The target is a PilZ domain-containing protein from Novosphingobium. Its site is a patch of strands and adjoining loops, with a helix nearby.

Target sequence: MTTKSPQDIYELAAQEDRSAIRQRISIPAGFRASGTKGFQTAVRDLSLSGFSATAISRIPPRTMCWLTLPEMEALPARVIWWEDGLVGCAFEQLLNPTVLETVLARWRSQGSAPGN

The starting design, a 63-residue minibinder with three helices: NSSESAAEFMRDVFERYARENPGNPEVRRLLRAFRRLVRKGASPRPIFALYLRFIRVIRELAQ

All structures and outcomes here come from a computational model, so they are plausible predictions that no experiment has checked. Each trial makes one or more substitutions in the reference, the best binder so far, and a variant replaces it only by ranking better.

Problem: The first trial makes I55→L in the binder's third helix. What does this rearranged side chain do?

Solution: Predicted affinity rises, and L55 is kept. Isoleucine has no lasting target contact, whereas leucine grazes target S49 and A90, perhaps because it branches farther from the backbone. Binder R59 stops resting against target E92.

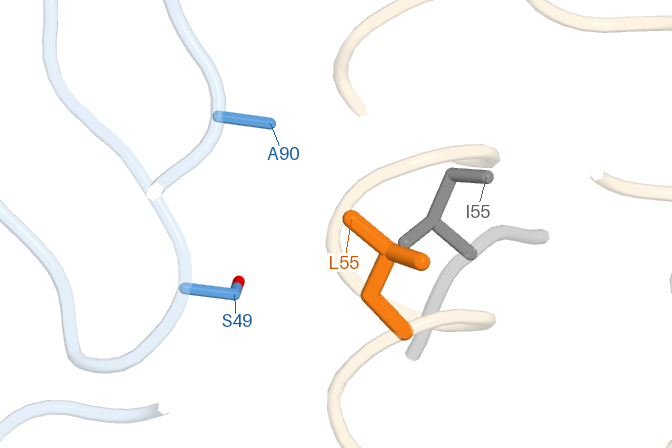
I55→L beside target S49 and A90, with the old side chain gray, the new one orange and target residues blue. Here and below, any dashes link polar atoms that lie close in one sampled model; the description keeps to bonds found in a majority of the models.

Problem: How does the third helix respond to F48→V + L55→A?

Solution: The variant ranks far worse, and the model cannot place it reliably. Binder F48 lies against target I80, W81, G88 and C89 in the reference. Shrinking both side chains probably leaves hydrophobic surface uncovered, though their shares cannot be separated.

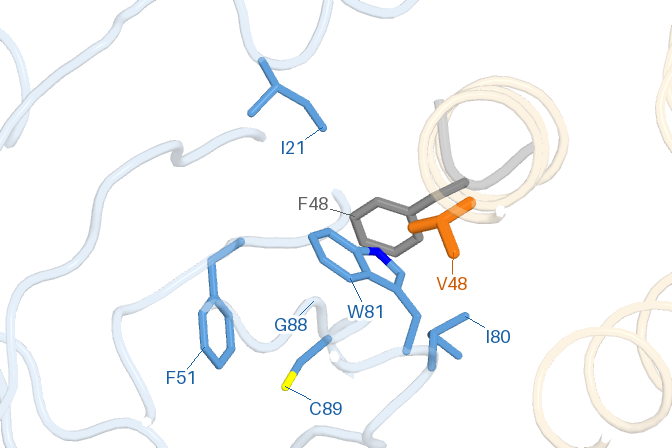
F48→V, laid onto the earlier pose, near target I80, W81, G88 and C89.

Problem: What follows from S5→E in the first helix?

Solution: This is a better predicted binder and becomes the reference. Serine only brushes target P61. The longer glutamate rests against that proline and forms a salt bridge with target R58, a likely source of the gain.

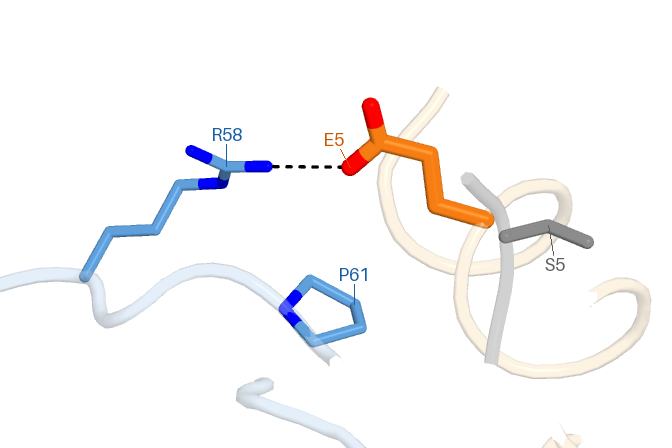
S5→E with target R58 and P61.

Problem: How does E5→D + A6→V fare in the same helix?

Solution: Predicted affinity falls sharply, and no dependable pose emerges. Aspartate has less reach than the glutamate that meets target R58 and P61, while valine may crowd target W81, where alanine fits. Either could be responsible.

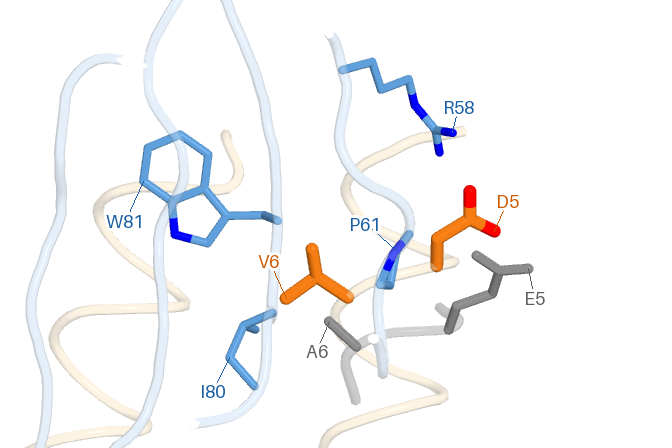
E5→D + A6→V near target R58, P61, I80 and W81.

Problem: What happens when F9→E puts an acid in place of a first-helix ring?

Solution: It is expected to reduce affinity greatly. Phenylalanine covers target R62, R78 and I80; glutamate holds only R62, adding a salt bridge to it. Binder R45 also pairs with target D45. In this reference, the new charge pairs apparently cannot repay the lost packing.

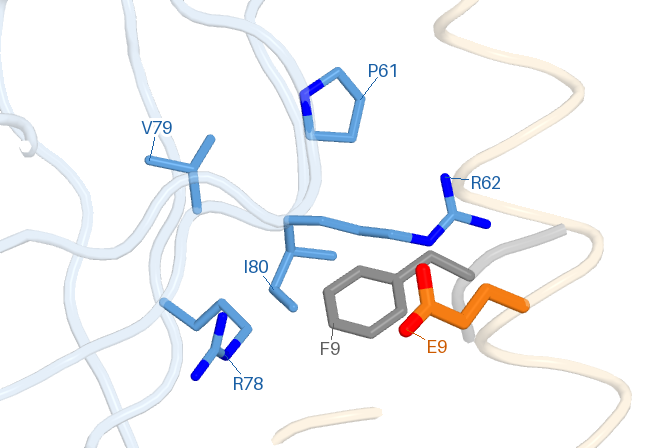
F9→E with target R62, R78 and I80.

Problem: What does S2→D + A6→S do near the binder's amino terminus?

Solution: The pair is predicted to improve binding, and both are kept. Binder position 2 exchanges a hydrogen bond to target R58 for packing and a salt bridge, while binder E5 loses its own bridge to that arginine. Position 6 trades contact with target W81 for a hydrogen bond to the backbone of target I80. Either polar contact could contribute.

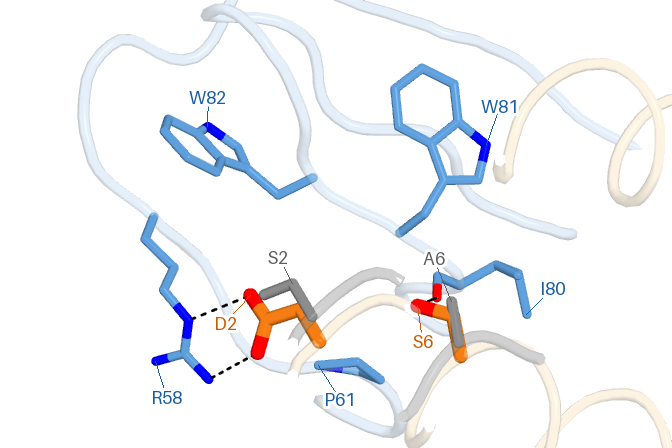
S2→D + A6→S with target R58, I80 and W81.

Problem: How does A7→I + F9→E + A18→G, all in the first helix, compare?

Solution: It ranks better, and all three carry forward. Binder E9 gives up the ring's contact with target I80, but now forms salt bridges with target R78 as well as R62. Positions 7 and 18 make no persistent target contact before or after. Fuller charge pairing may explain the reversal for E9, but its companions and the altered reference could also matter.

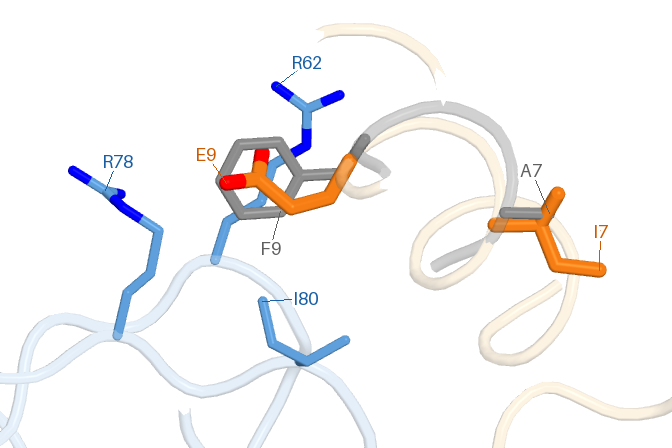
F9→E + A7→I, with the old binder laid onto the new pose, near target R62, R78 and I80.

Problem: What comes of R32→I + F48→L, in the second and third helices?

Solution: This is a much poorer predicted binder, with no reliable placement. Binder R32 has no regular target partner, so suspicion falls on losing the ring beside target I80 and W81. Leucine may not reproduce its flat surface, though the trial does not isolate that change.

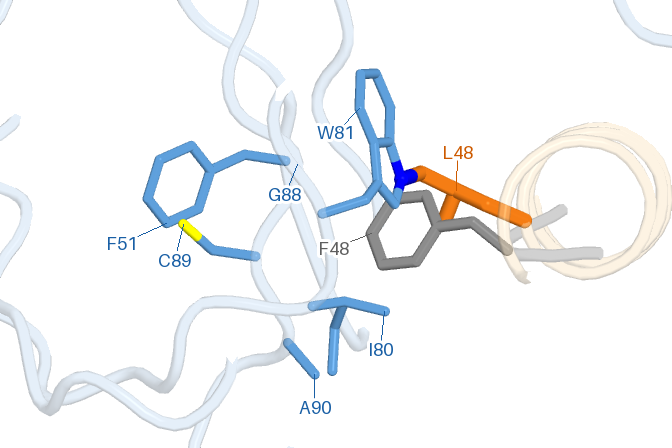
F48→L near target I80, W81, G88 and C89.

Problem: Does L30→F in the second helix make a difference?

Solution: Predicted affinity is about unchanged, so the reference stays. Neither side chain holds a target contact. A salt bridge between binder R53 and target E16 disappears without evident cost.

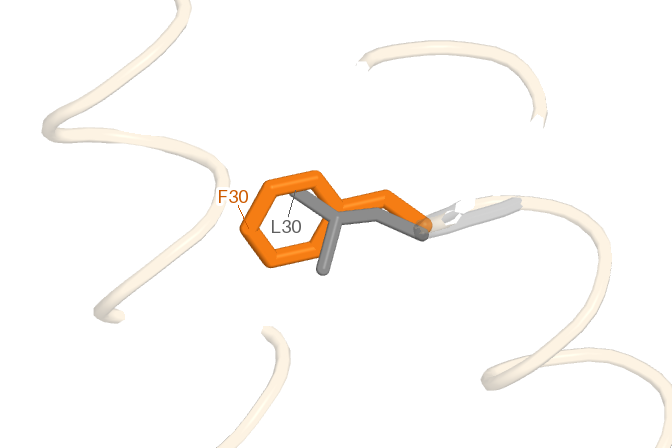
L30→F, with the old binder laid onto the new pose and no target residue close enough to draw.

Problem: How does the third helix take A49→S + R56→H + R59→L?

Solution: The set is predicted to impair binding severely. Binder position 49 goes from grazing target A13 to hydrogen bonding with target D17. Histidine settles against target L48, which arginine only skims along with target S49 and L94, and position 59 still meets L94. Binder D12 loses its salt bridge to target R62. That loss, or removing the arginines, may outweigh the new contacts.

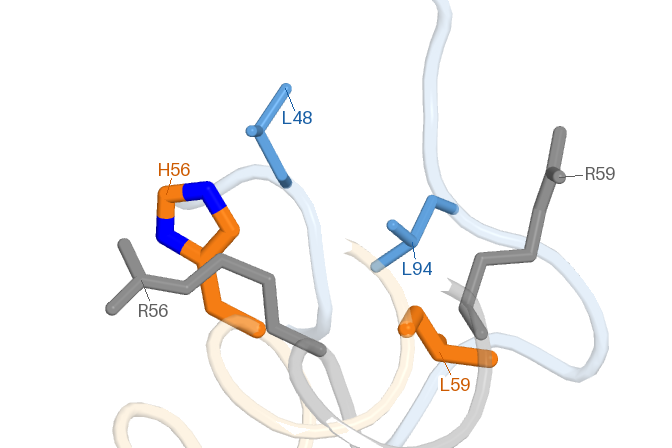
R56→H + R59→L with target L48 and L94.

Problem: What about F48→M + L50→F, also in the third helix?

Solution: Predicted affinity falls steeply, and the pose becomes uncertain. Flexible methionine may replace the ring poorly against target I80 and W81. The added bulk at binder position 50, where leucine just reaches target I9, could also interfere.

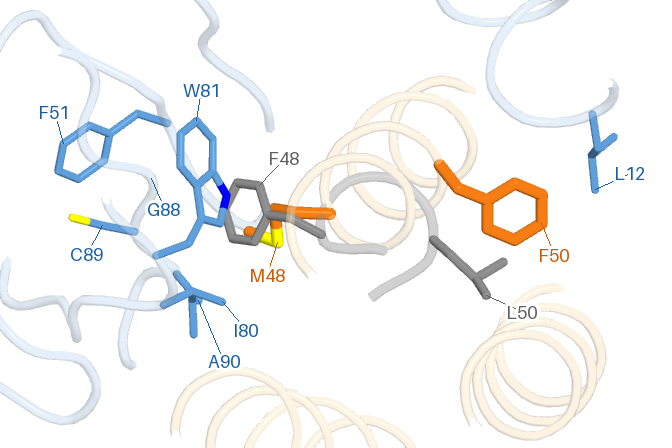
F48→M + L50→F near target L12, I80, W81 and C89.

Problem: Where does E5→V + E9→F + R32→V leave the binder?

Solution: It ranks about the same and is not adopted. Binder F9 regains target I80 at the price of the salt bridges to target R62 and R78. V5 retains target P61 and adds R62, while position 32 stays out of contact. Binder R56 gains target L94, and binder L37 leaves target Y10. Packing plausibly compensates for charge pairing here.

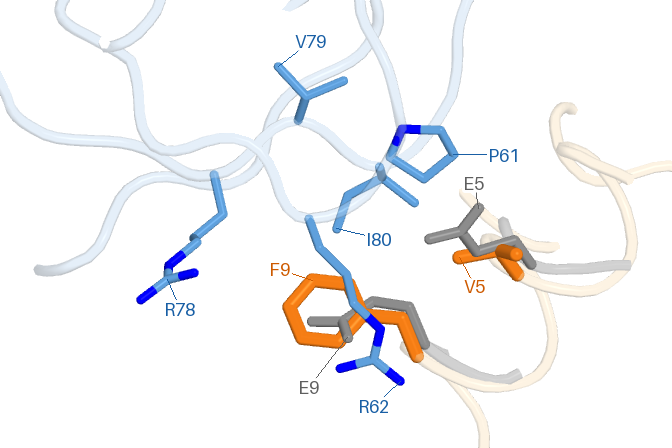
E5→V + E9→F with target P61, R62, R78 and I80.

Problem: What is the effect of E5→W + P44→K, in the first and third helices?

Solution: The pair is expected to reduce affinity substantially. Tryptophan adds target R62 to its contact with P61. Lysine retains target W81 and gains a salt bridge and backbone hydrogen bond with target E83. But the pose shifts: despite new contacts for binder R45 and R56, binder E9 loses its packing against R62, D12 its salt bridge there, and L37 its contact with target Y10. The local gains seem to cost the wider fit.

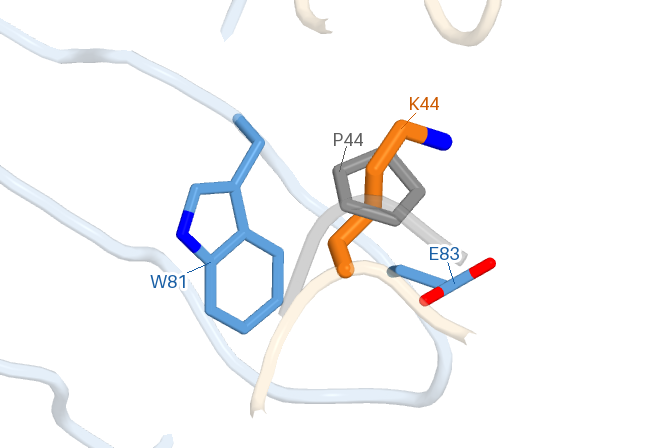
P44→K, with the old binder laid onto the new pose, beside target W81 and E83.

Problem: How does the first helix respond to M10→D?

Solution: The design ranks much worse and has no trustworthy pose. Methionine lies against target I80. A short, charged side chain probably loses that hydrophobic contact and is costly to shield from water.

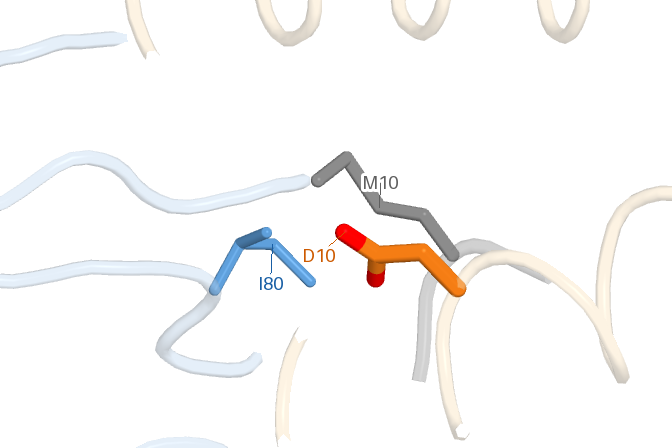
M10→D, laid onto the earlier pose, beside target I80.

Problem: What results from E9→R + R32→H + A33→L, across the first two helices?

Solution: This is a poorer predicted binder. Position 9 still touches target R62, but its salt bridges give way to positive charge close to target R62 and R78. Repulsion is the likeliest cause, although it is not isolated. Binder L33 gains contact with target Y10, and position 32 remains unengaged.

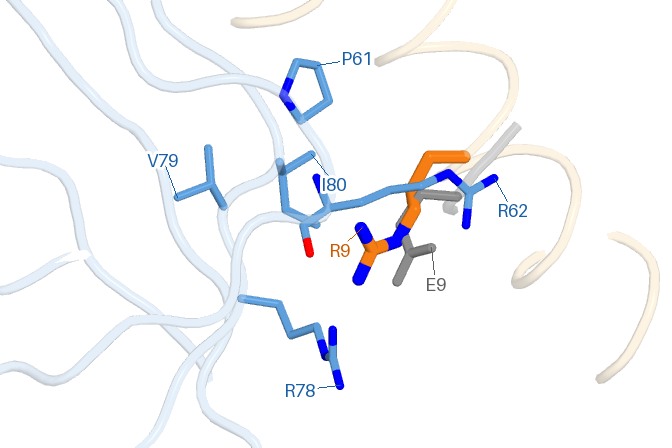
E9→R with target R62 and R78.

Problem: Does A33→V alone matter in the second helix?

Solution: Predicted affinity holds roughly level, and alanine stays. Neither residue keeps a target contact, which may be why the extra bulk is tolerated.

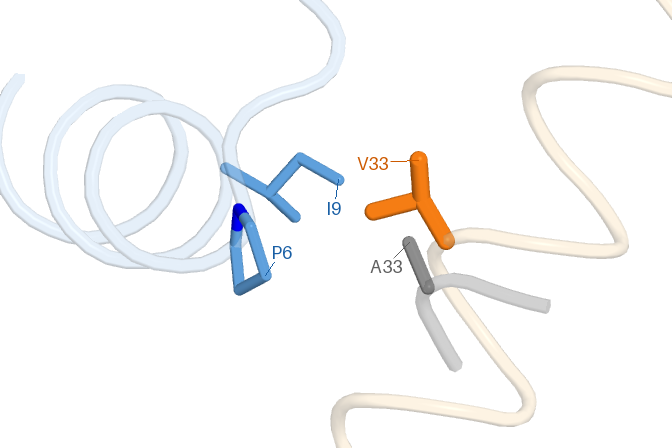
A33→V near target P6 and I9.

Problem: How does V13→D + I58→V, in the first and third helices, turn out?

Solution: It is expected to enhance affinity and becomes the reference. Neither position engages the target, before or after. Binder E9, however, trades its salt bridge with target R62 for a hydrogen bond to that residue's backbone and gains packing against target I80. The effect appears indirect, and the contacts do not reveal which substitution causes it.

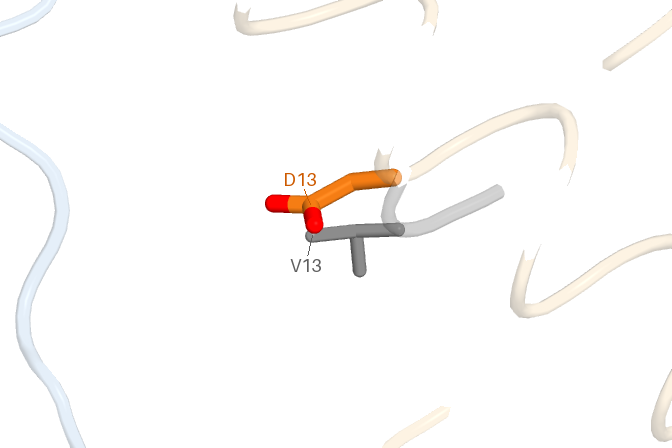
V13→D, with no target residue close enough to draw.

Problem: What does A33→V + L52→Q do in the second and third helices?

Solution: Predicted affinity falls a long way, and the model finds no secure pose. Binder A33 only brushes target Y10, whereas L52 nestles against target S49, G50 and A90 and makes a backbone hydrogen bond with S49. Since A33→V alone was neutral in the previous reference, polar glutamine in this snug spot is the likelier cause.

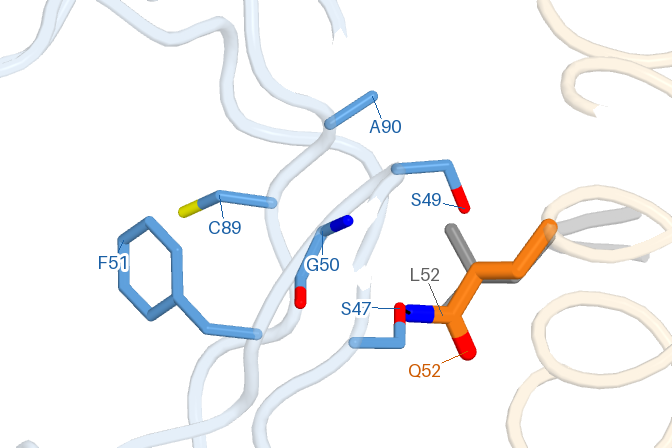
L52→Q near target S49, G50 and A90.

Problem: What changes with R29→I in the second helix?

Solution: The variant ranks about the same, so arginine stays. Neither side chain has a sustained target contact, consistent with the small consequence of removing this charge.

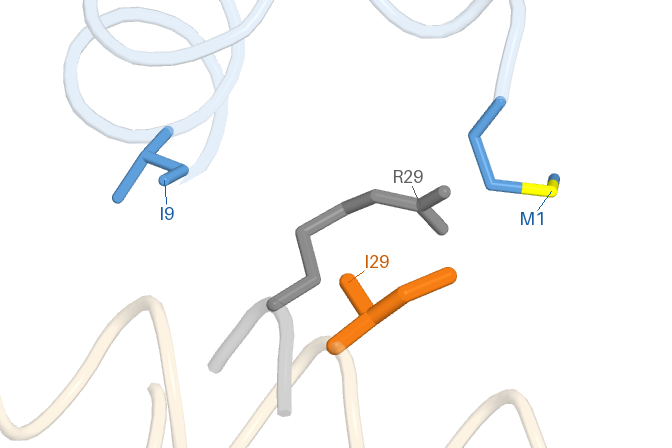
R29→I near target M1 and I9.

The best design overall carries S2→D + S5→E + A6→S + A7→I + F9→E + V13→D + A18→G + I55→L + I58→V. It ranks far better than the start, and its predicted interface is confident.

Final sequence: NDSEESIEEMRDDFERYGRENPGNPEVRRLLRAFRRLVRKGASPRPIFALYLRFLRVVRELAQ

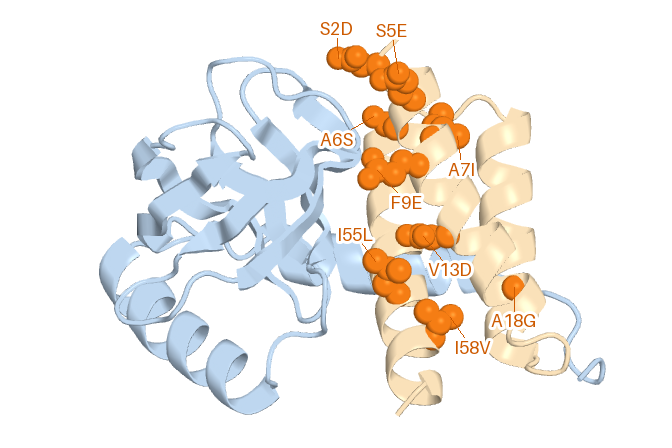
The final complex, with the target pale blue, the binder pale orange and side chains that differ from the start as orange spheres.

The predictions favor a hydrophobic center supplied by the binder's first and third helices. Binder M10, F48 and Y51 gather around target I80, with F48 also covering W81, G88 and C89, and binder L52 fits against target S49, G50 and A90. Binder P44 and R45 flank target W81, while R56 and R59 reach target L48 and L94. Keep an aromatic ring at 48 and nonpolar side chains at 10 and 52, remembering that only position 10 among these is tested alone.

Along the first helix, the predictions favor acids facing the target's arginines: binder D2 at R58, D12 at R62, and E9 between R62 and R78, where phenylalanine can also serve depending on its neighbors. Binder E5 rests against target P61, and a small S6 hydrogen bonds to the target backbone. They disfavor positive charge at binder position 9, polar groups in the hydrophobic center, and changes that win local contacts while loosening the hold on target R62.